Researcher: A lone cysteine sits on a helix beside an exposed strand in our target, an antibiotic biosynthesis monooxygenase from Bacteroidales. A 91-residue minibinder is modelled against that site.

The target sequence is MTKTIVIAKIEIIKGKEAEYLSLVAPLKEMTKTEAGNLTYKLYKEVDNTSEYIAYEEYVNQEAFKQHCSTKLFASFVEQVKPLLAKEMDIQIF

The starting binder is GLEEKAERVIEFLKKQGVDFVAAPPVNENEDEDEDDEENQFYVVNAFLGNRLKTVTYSKRKFSKITAKLMRVAEEDLEEFAEEFLEEFLAQ

Co-folded model of the target and the binder:
């Protein structure tokens, strides 16, 4: 049985961090009700307050695909764009 | 029809290693003046091996893409698919 690990690297425009955290909070909260999600943790870089990593675990790839197919995920992706210093780097293991 | 052509495009791209999954359309304003589809958008997810790339299409742009697909002849569907993927990755 192989879980799926997702690592998203996020770099936020200086000064927009509070806005980003406000956008991501509902997304993180939603994962608590997703049966296929095992973990959603957001980490901030110690020496650079604008860099974040979202560490996510899902029971399988289909569960992550379902997460990405939600309206809340779609809304998050669109609304976060003006806050990003560069495109999000989302890798799946 | 459109659905059959879309399935063939998606299947062709999947054989090339790109798995496309779309979310349902999302309406940015929840009040309903809903006056029209201009406020809707579509998020298209492409799973590229171990990476996810996501592109947002306005309803208008998405409708133009589907209208173009409806006009594509069967023998040209693979060319359409390759052009779509190229444009998607350039976003």
């Amino acid at each position: 049985m192989t879980k799926t690990i997702v690592i998203a690297k996020i770099e936020i425009i200086k000064g927009k961090e509070a806005e980003y955290l406000s956008l991501v909070a509902p997304l993180k909260e939603m994962t608590k009700t997703e049966a296929g999600n095992l973990t959603y943790k957001l980490y901030k870089e110690v020496d650079n307050t604008s860099e974040y990593i979202a560490y996510e675990e899902y029971v399988n790839q289909e569960a992550f695909k379902q997460h990405c197919s939600t309206k809340l995920f779609a809304s998050f992706v669109e609304q976060v764009k003006p806050l990003l210093a560069k495109e999000m780097d989302i890798q799946i293991f | 029809g459109l659905e059959e052509k879309a399935e063939r495009v998606i299947e062709f791209l999947k054989k090339q290693g790109v798995d496309f999954v779309a979310a349902p359309p999302v309406n940015e304003n929840e009040d309903e003046d809903e006056d029209d589809e201009e406020n809707q958008f579509y998020v298209v997810n492409a799973f590229l091996g171990n990476r996810l790339k996501t592109v947002t299409y306005s309803k208008r742009k998405f409708s133009k893409i589907t209208a173009k697909l409806m006009r594509v002849a069967e023998e040209d569907l693979e060319e359409f698919a390759e052009e779509f993927l190229e444009e998607f990755l350039a976003q």

How do they meet?

Modeller: The binder lays its sheet across the target's helical surface around C68 and A74, and pairs backbone to backbone with target I90 and I92. Every structure and outcome here comes from computation, with nothing measured at the bench. Each candidate is built from the best design so far, the reference, and compared with it.

Researcher: Take the binder mutations P24->V/N29->D/E86->K. P24 rests against target K71, while the other two have no lasting contact with the target.

Modeller: This candidate is favored by the calculation and becomes the reference. V24 reaches target S69 and A74 as well as K71. Binder R51 gains a hydrogen bond to target Q91, and binder L52 meets target F73. Valine probably suits a strand better than proline, though no mutation is isolated here.

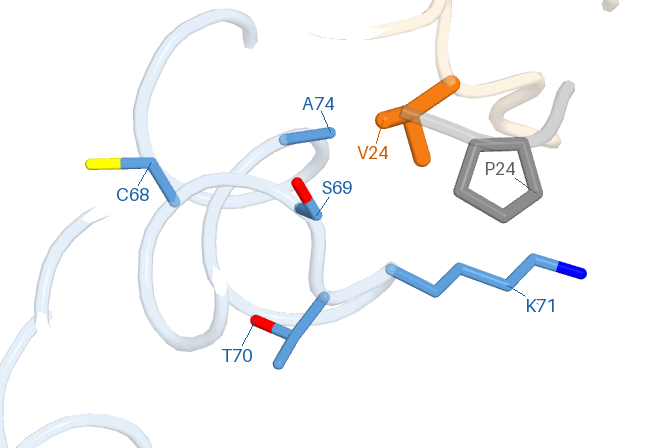
P24->V beside target S69, K71 and A74, with the old side chain gray, the new one orange and target residues blue. These views use one predicted model apiece and draw its polar contacts as dashes; some don't hold up in repeat predictions, and the text doesn't count them.

Researcher: What about N50->S? This loop asparagine makes a backbone hydrogen bond with target I92.

Modeller: It is a predicted loss. Serine keeps that bond, but neighboring R51 loses its bond to target Q91. Asparagine may help shape the turn that positions the arginine.

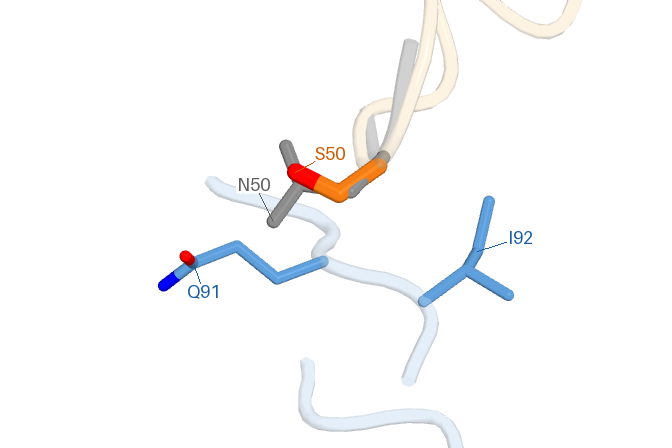
N50->S near target Q91 and I92.

Researcher: And N27->D/A90->N? Neither binder residue touches the target consistently.

Modeller: The score is about level, so the reference stays. The replacements make no lasting contact either, which probably explains it.

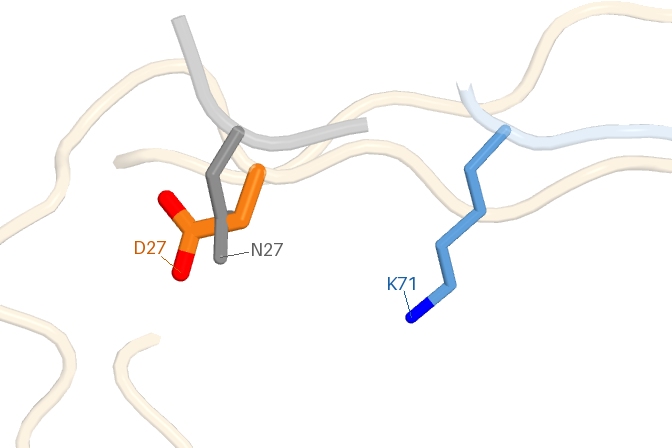
N27->D with target K71.

Researcher: L52, in the binder's third strand, lies against target F73 and I90 and pairs with the I90 backbone. How does L52->F fare?

Modeller: It is inferior by the score. The ring keeps those contacts and adds target F64, C68 and I92, but binder R51 again loses its bond to target Q91. The extra bulk may disturb the fit of the paired strands.

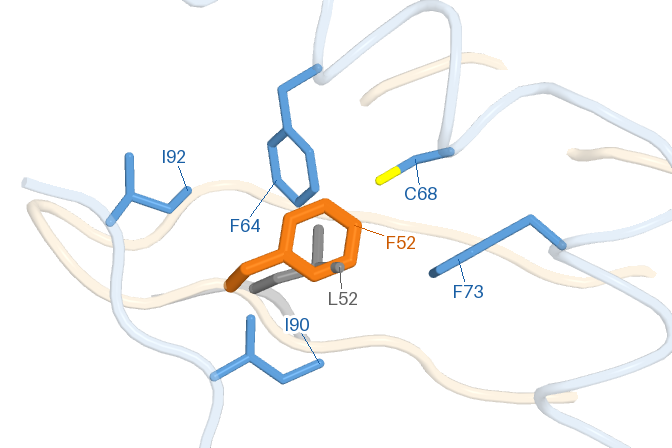
L52->F among target F64, C68, F73, I90 and I92.

Researcher: Consider V24->Y/F47->Q/T56->K. On the target, V24 touches S69, K71 and A74, F47 covers Q61, F64 and K65, and T56 hydrogen-bonds to E78 and K81.

Modeller: That is a large predicted loss. The binder cannot be placed reliably, so I cannot describe new contacts. Crowding at 24, reduced nonpolar surface at 47 and a positive charge near target K81 could each contribute.

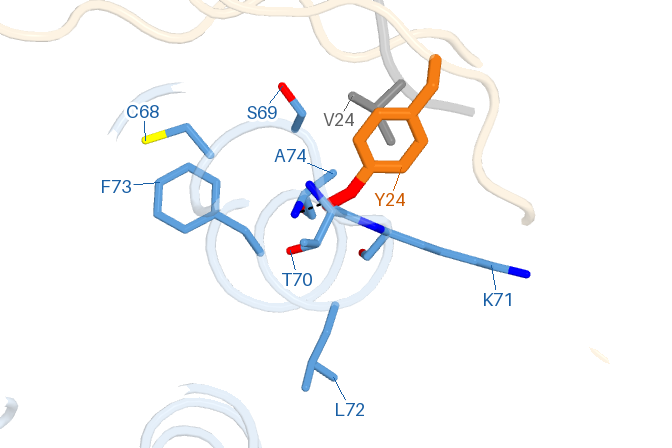
V24->Y with the target stretch from C68 to A74.

Researcher: What does V26->K do? The valine, in the first strand, sits against target A74 and S75.

Modeller: It is predicted to diminish binding. Lysine finds no stable partner, binder T56 loses its hydrogen bonds to target E78 and K81, and binder L52 leaves target F73. A compact nonpolar side chain here may help seat the whole sheet.

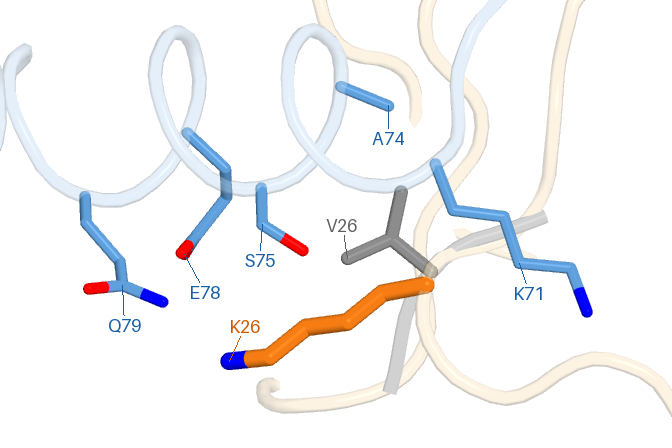
V26->K near target A74, S75 and E78.

Researcher: How about V24->E/E28->D/F47->A? V24 and F47 have the contacts just described, and binder E28 lies near the like charge of target E78.

Modeller: The calculation disfavors it. D28 forms a salt bridge with target K71, but E24 keeps only target S69, and A47 just grazes target I92. Binder N45 also loses its hydrogen bond to the target's C68 backbone. Lost packing plausibly outweighs the new charge pair.

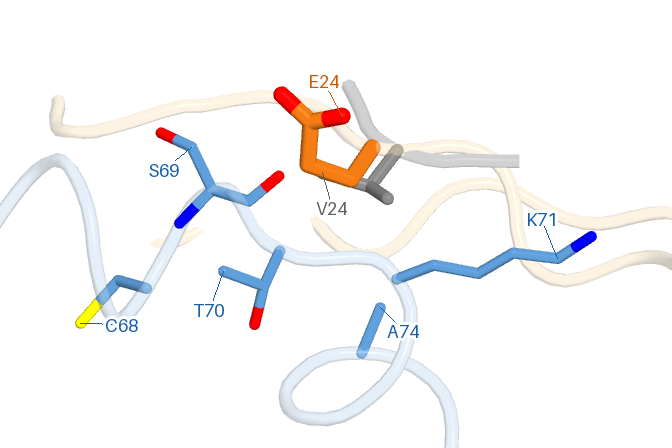
V24->E beside target S69, K71 and A74.

Researcher: Then N27->H/R51->M? N27 has no regular partner, while R51 forms a salt bridge with target D89 and a hydrogen bond with target Q91.

Modeller: This candidate is inferior by the score. H27 stays uninvolved, and M51 only brushes target I90, Q91 and I92. The likely cost is arginine's charge and hydrogen bonding, although the two mutations are not separated.

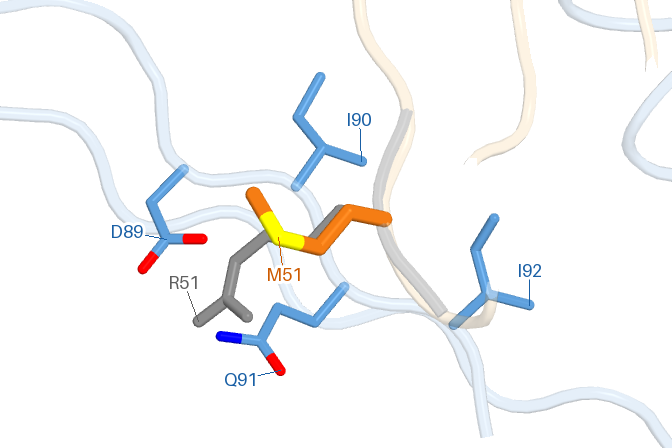
R51->M opposite target D89, I90, Q91 and I92.

Researcher: Binder D19 forms a salt bridge with target K65. What happens with D19->P?

Modeller: A predicted loss follows. Proline makes no lasting contact, so the bridge is gone. It also lacks a backbone NH and may unsettle the first strand.

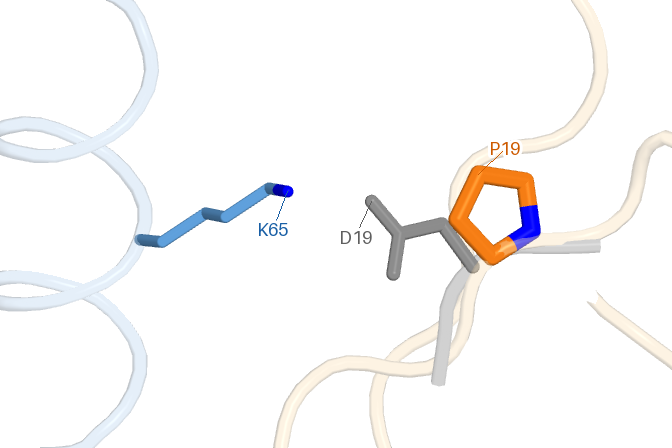
D19->P with target K65.

Researcher: And F47->M? In the second strand, that ring leans on target Q61, F64 and K65.

Modeller: It is predicted to boost binding, and it is carried forward. Methionine keeps target Q61 and K65 and trades F64 for I92. Binder A22 now meets target S69, and binder L52 meets target C68. A long, flexible nonpolar chain may fit between helix and strand better than a rigid ring.

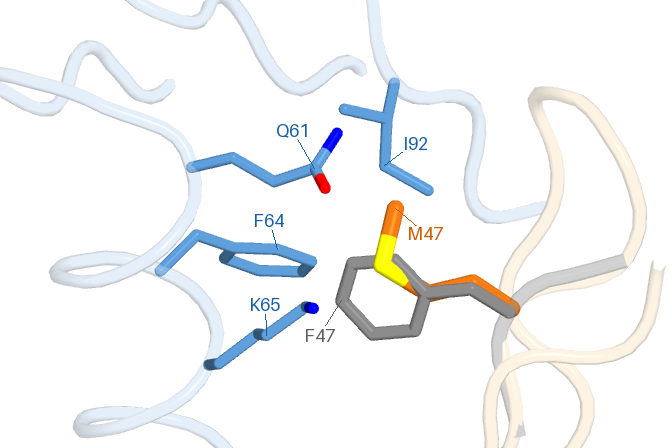
F47->M among target Q61, F64, K65 and I92.

Researcher: What of V72->M, at a binder loop position without a target partner?

Modeller: The calculation is essentially indifferent, and the reference is kept. Methionine does not engage the target either.

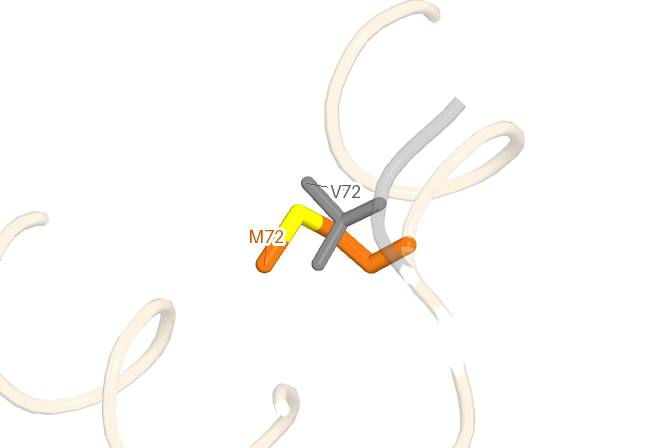
V72->M, with no target residue near enough to draw.

Researcher: Binder L52 now touches target C68, F73 and I90. How does L52->T compare?

Modeller: It is strongly disfavored by the calculation. Threonine keeps the backbone bond to target I90, but its side chain meets target F64 and I92 instead. Binder N45 and R51 lose their hydrogen bonds to target C68 and Q91, respectively. Threonine seems too small and polar for a space where phenylalanine seems too bulky.

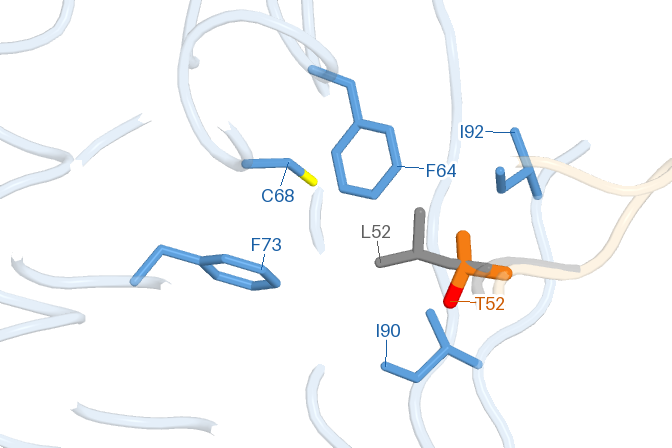
L52->T among target F64, C68, F73, I90 and I92.

Researcher: Take V24->Y/N50->D. V24 still contacts target S69, K71 and A74, and N50 pairs with the backbone of target I92.

Modeller: The predicted loss is large. Tyrosine retains only target K71. D50 keeps the backbone bond, but binder R51 loses its bond to target Q91. The ring may be too big, and aspartate may alter the turn as serine seems to. Their shares cannot be separated.

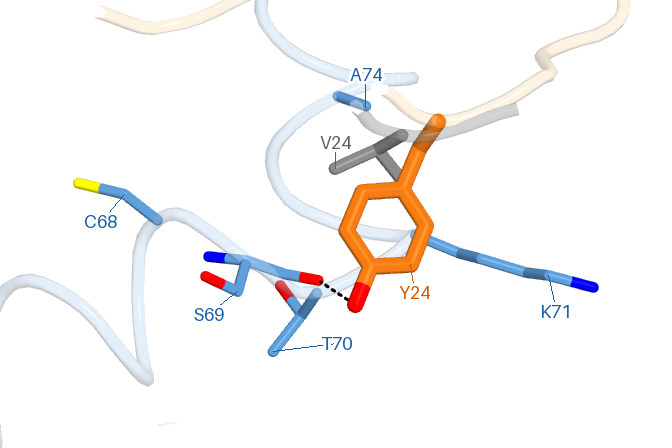
V24->Y beside target S69, K71 and A74.

Researcher: What about F41->Y/N45->S? F41 only skims target E78, and N45 hydrogen-bonds to the backbone of target C68.

Modeller: The pair is superior by the score and gives the new reference. Y41 settles against target E78, S45 lightly touches target F73, and binder E28 gains hydrogen bonds to target S75 and Q79. Binder L52 adds target F64, while binder M47 and T54 lose target K65 and V77, respectively. A small shift of the sheet may repay the lost C68 bond, but neither mutation can take the credit alone.

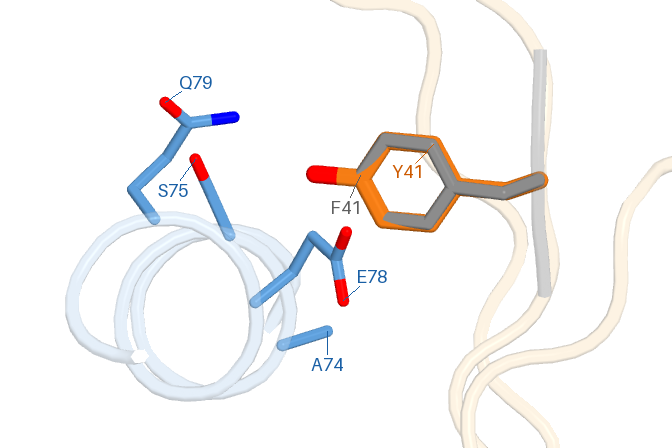
F41->Y near target A74, S75, E78 and Q79.

Researcher: And V24->T/N27->D/A73->S? Of these binder residues, only V24 has consistent contacts, with target S69, K71 and A74.

Modeller: Predicted binding hardly changes, so they are not kept. T24 holds target K71 and A74 and hydrogen-bonds to the S69 backbone, while the other two remain unengaged. Threonine's valine-like shape probably lets it stand in.

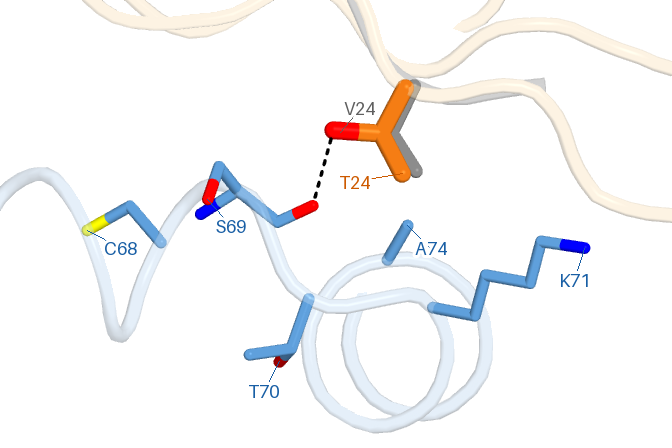
V24->T beside target S69, K71 and A74.

Researcher: Binder V21 lies against target K65. What does V21->W do?

Modeller: It roughly ties by the score, and the reference stands. Tryptophan spreads over target Q61, F64, K65 and C68, and binder K14 no longer sits near the like charge of K65. However, binder D19 loses its salt bridge and binder V26 leaves target S75, so the effects may cancel.

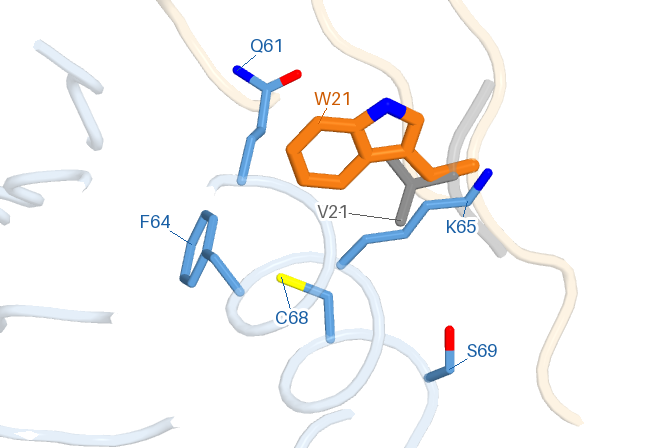
V21->W against target Q61, F64, K65 and C68.

Researcher: Which design is best overall?

Modeller: The one carrying P24->V/N29->D/F41->Y/N45->S/F47->M/E86->K. It is far superior to the start by the score, and its interface is predicted with confidence.

Its sequence is GLEEKAERVIEFLKKQGVDFVAAVPVNEDEDEDEDDEENQYYVVSAMLGNRLKTVTYSKRKFSKITAKLMRVAEEDLEEFAEEFLKEFLAQ

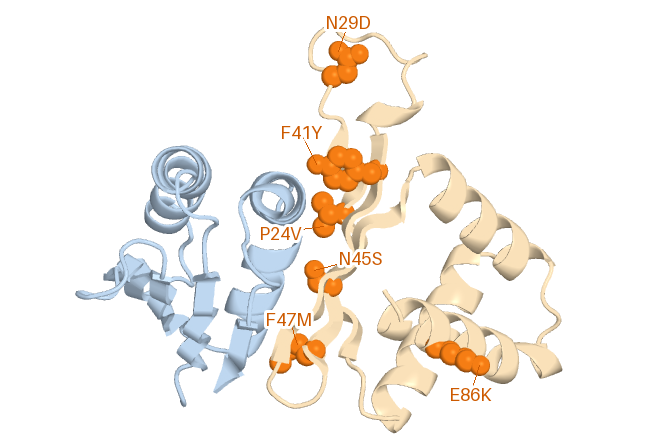
The whole final complex, with the target pale blue, the binder pale orange and side chains that differ from the start as orange spheres.

Researcher: So what does this target want from a binder?

Modeller: The predictions favor backbone pairing with target I90 and I92, supported by asparagine at binder position 50, arginine at 51 and leucine at 52. The arginine reaches target D89 and Q91, and the leucine fills the space beside target C68 and F73.

Against the helical surface, they favor a flexible nonpolar methionine at binder position 47 and compact branched side chains at 24 and 26, with threonine apparently tolerated at 24. Binder Y41 and S45 are favored as a pair. Around the rim, the best model links binder D19 to target K65, binder E28 to target S75 and Q79, and binder T56 to target E78 and K81.

They argue against phenylalanine or threonine at binder position 52, serine at 50, lysine at 26 and proline at 19. Tyrosine or glutamate at 24, alanine or glutamine at 47 and methionine at 51 also look unfavorable, though they appear only in combinations. Touching more of the target is not enough: the predictions seem to favor side chains that fit while preserving their neighbors' hydrogen bonds and salt bridges.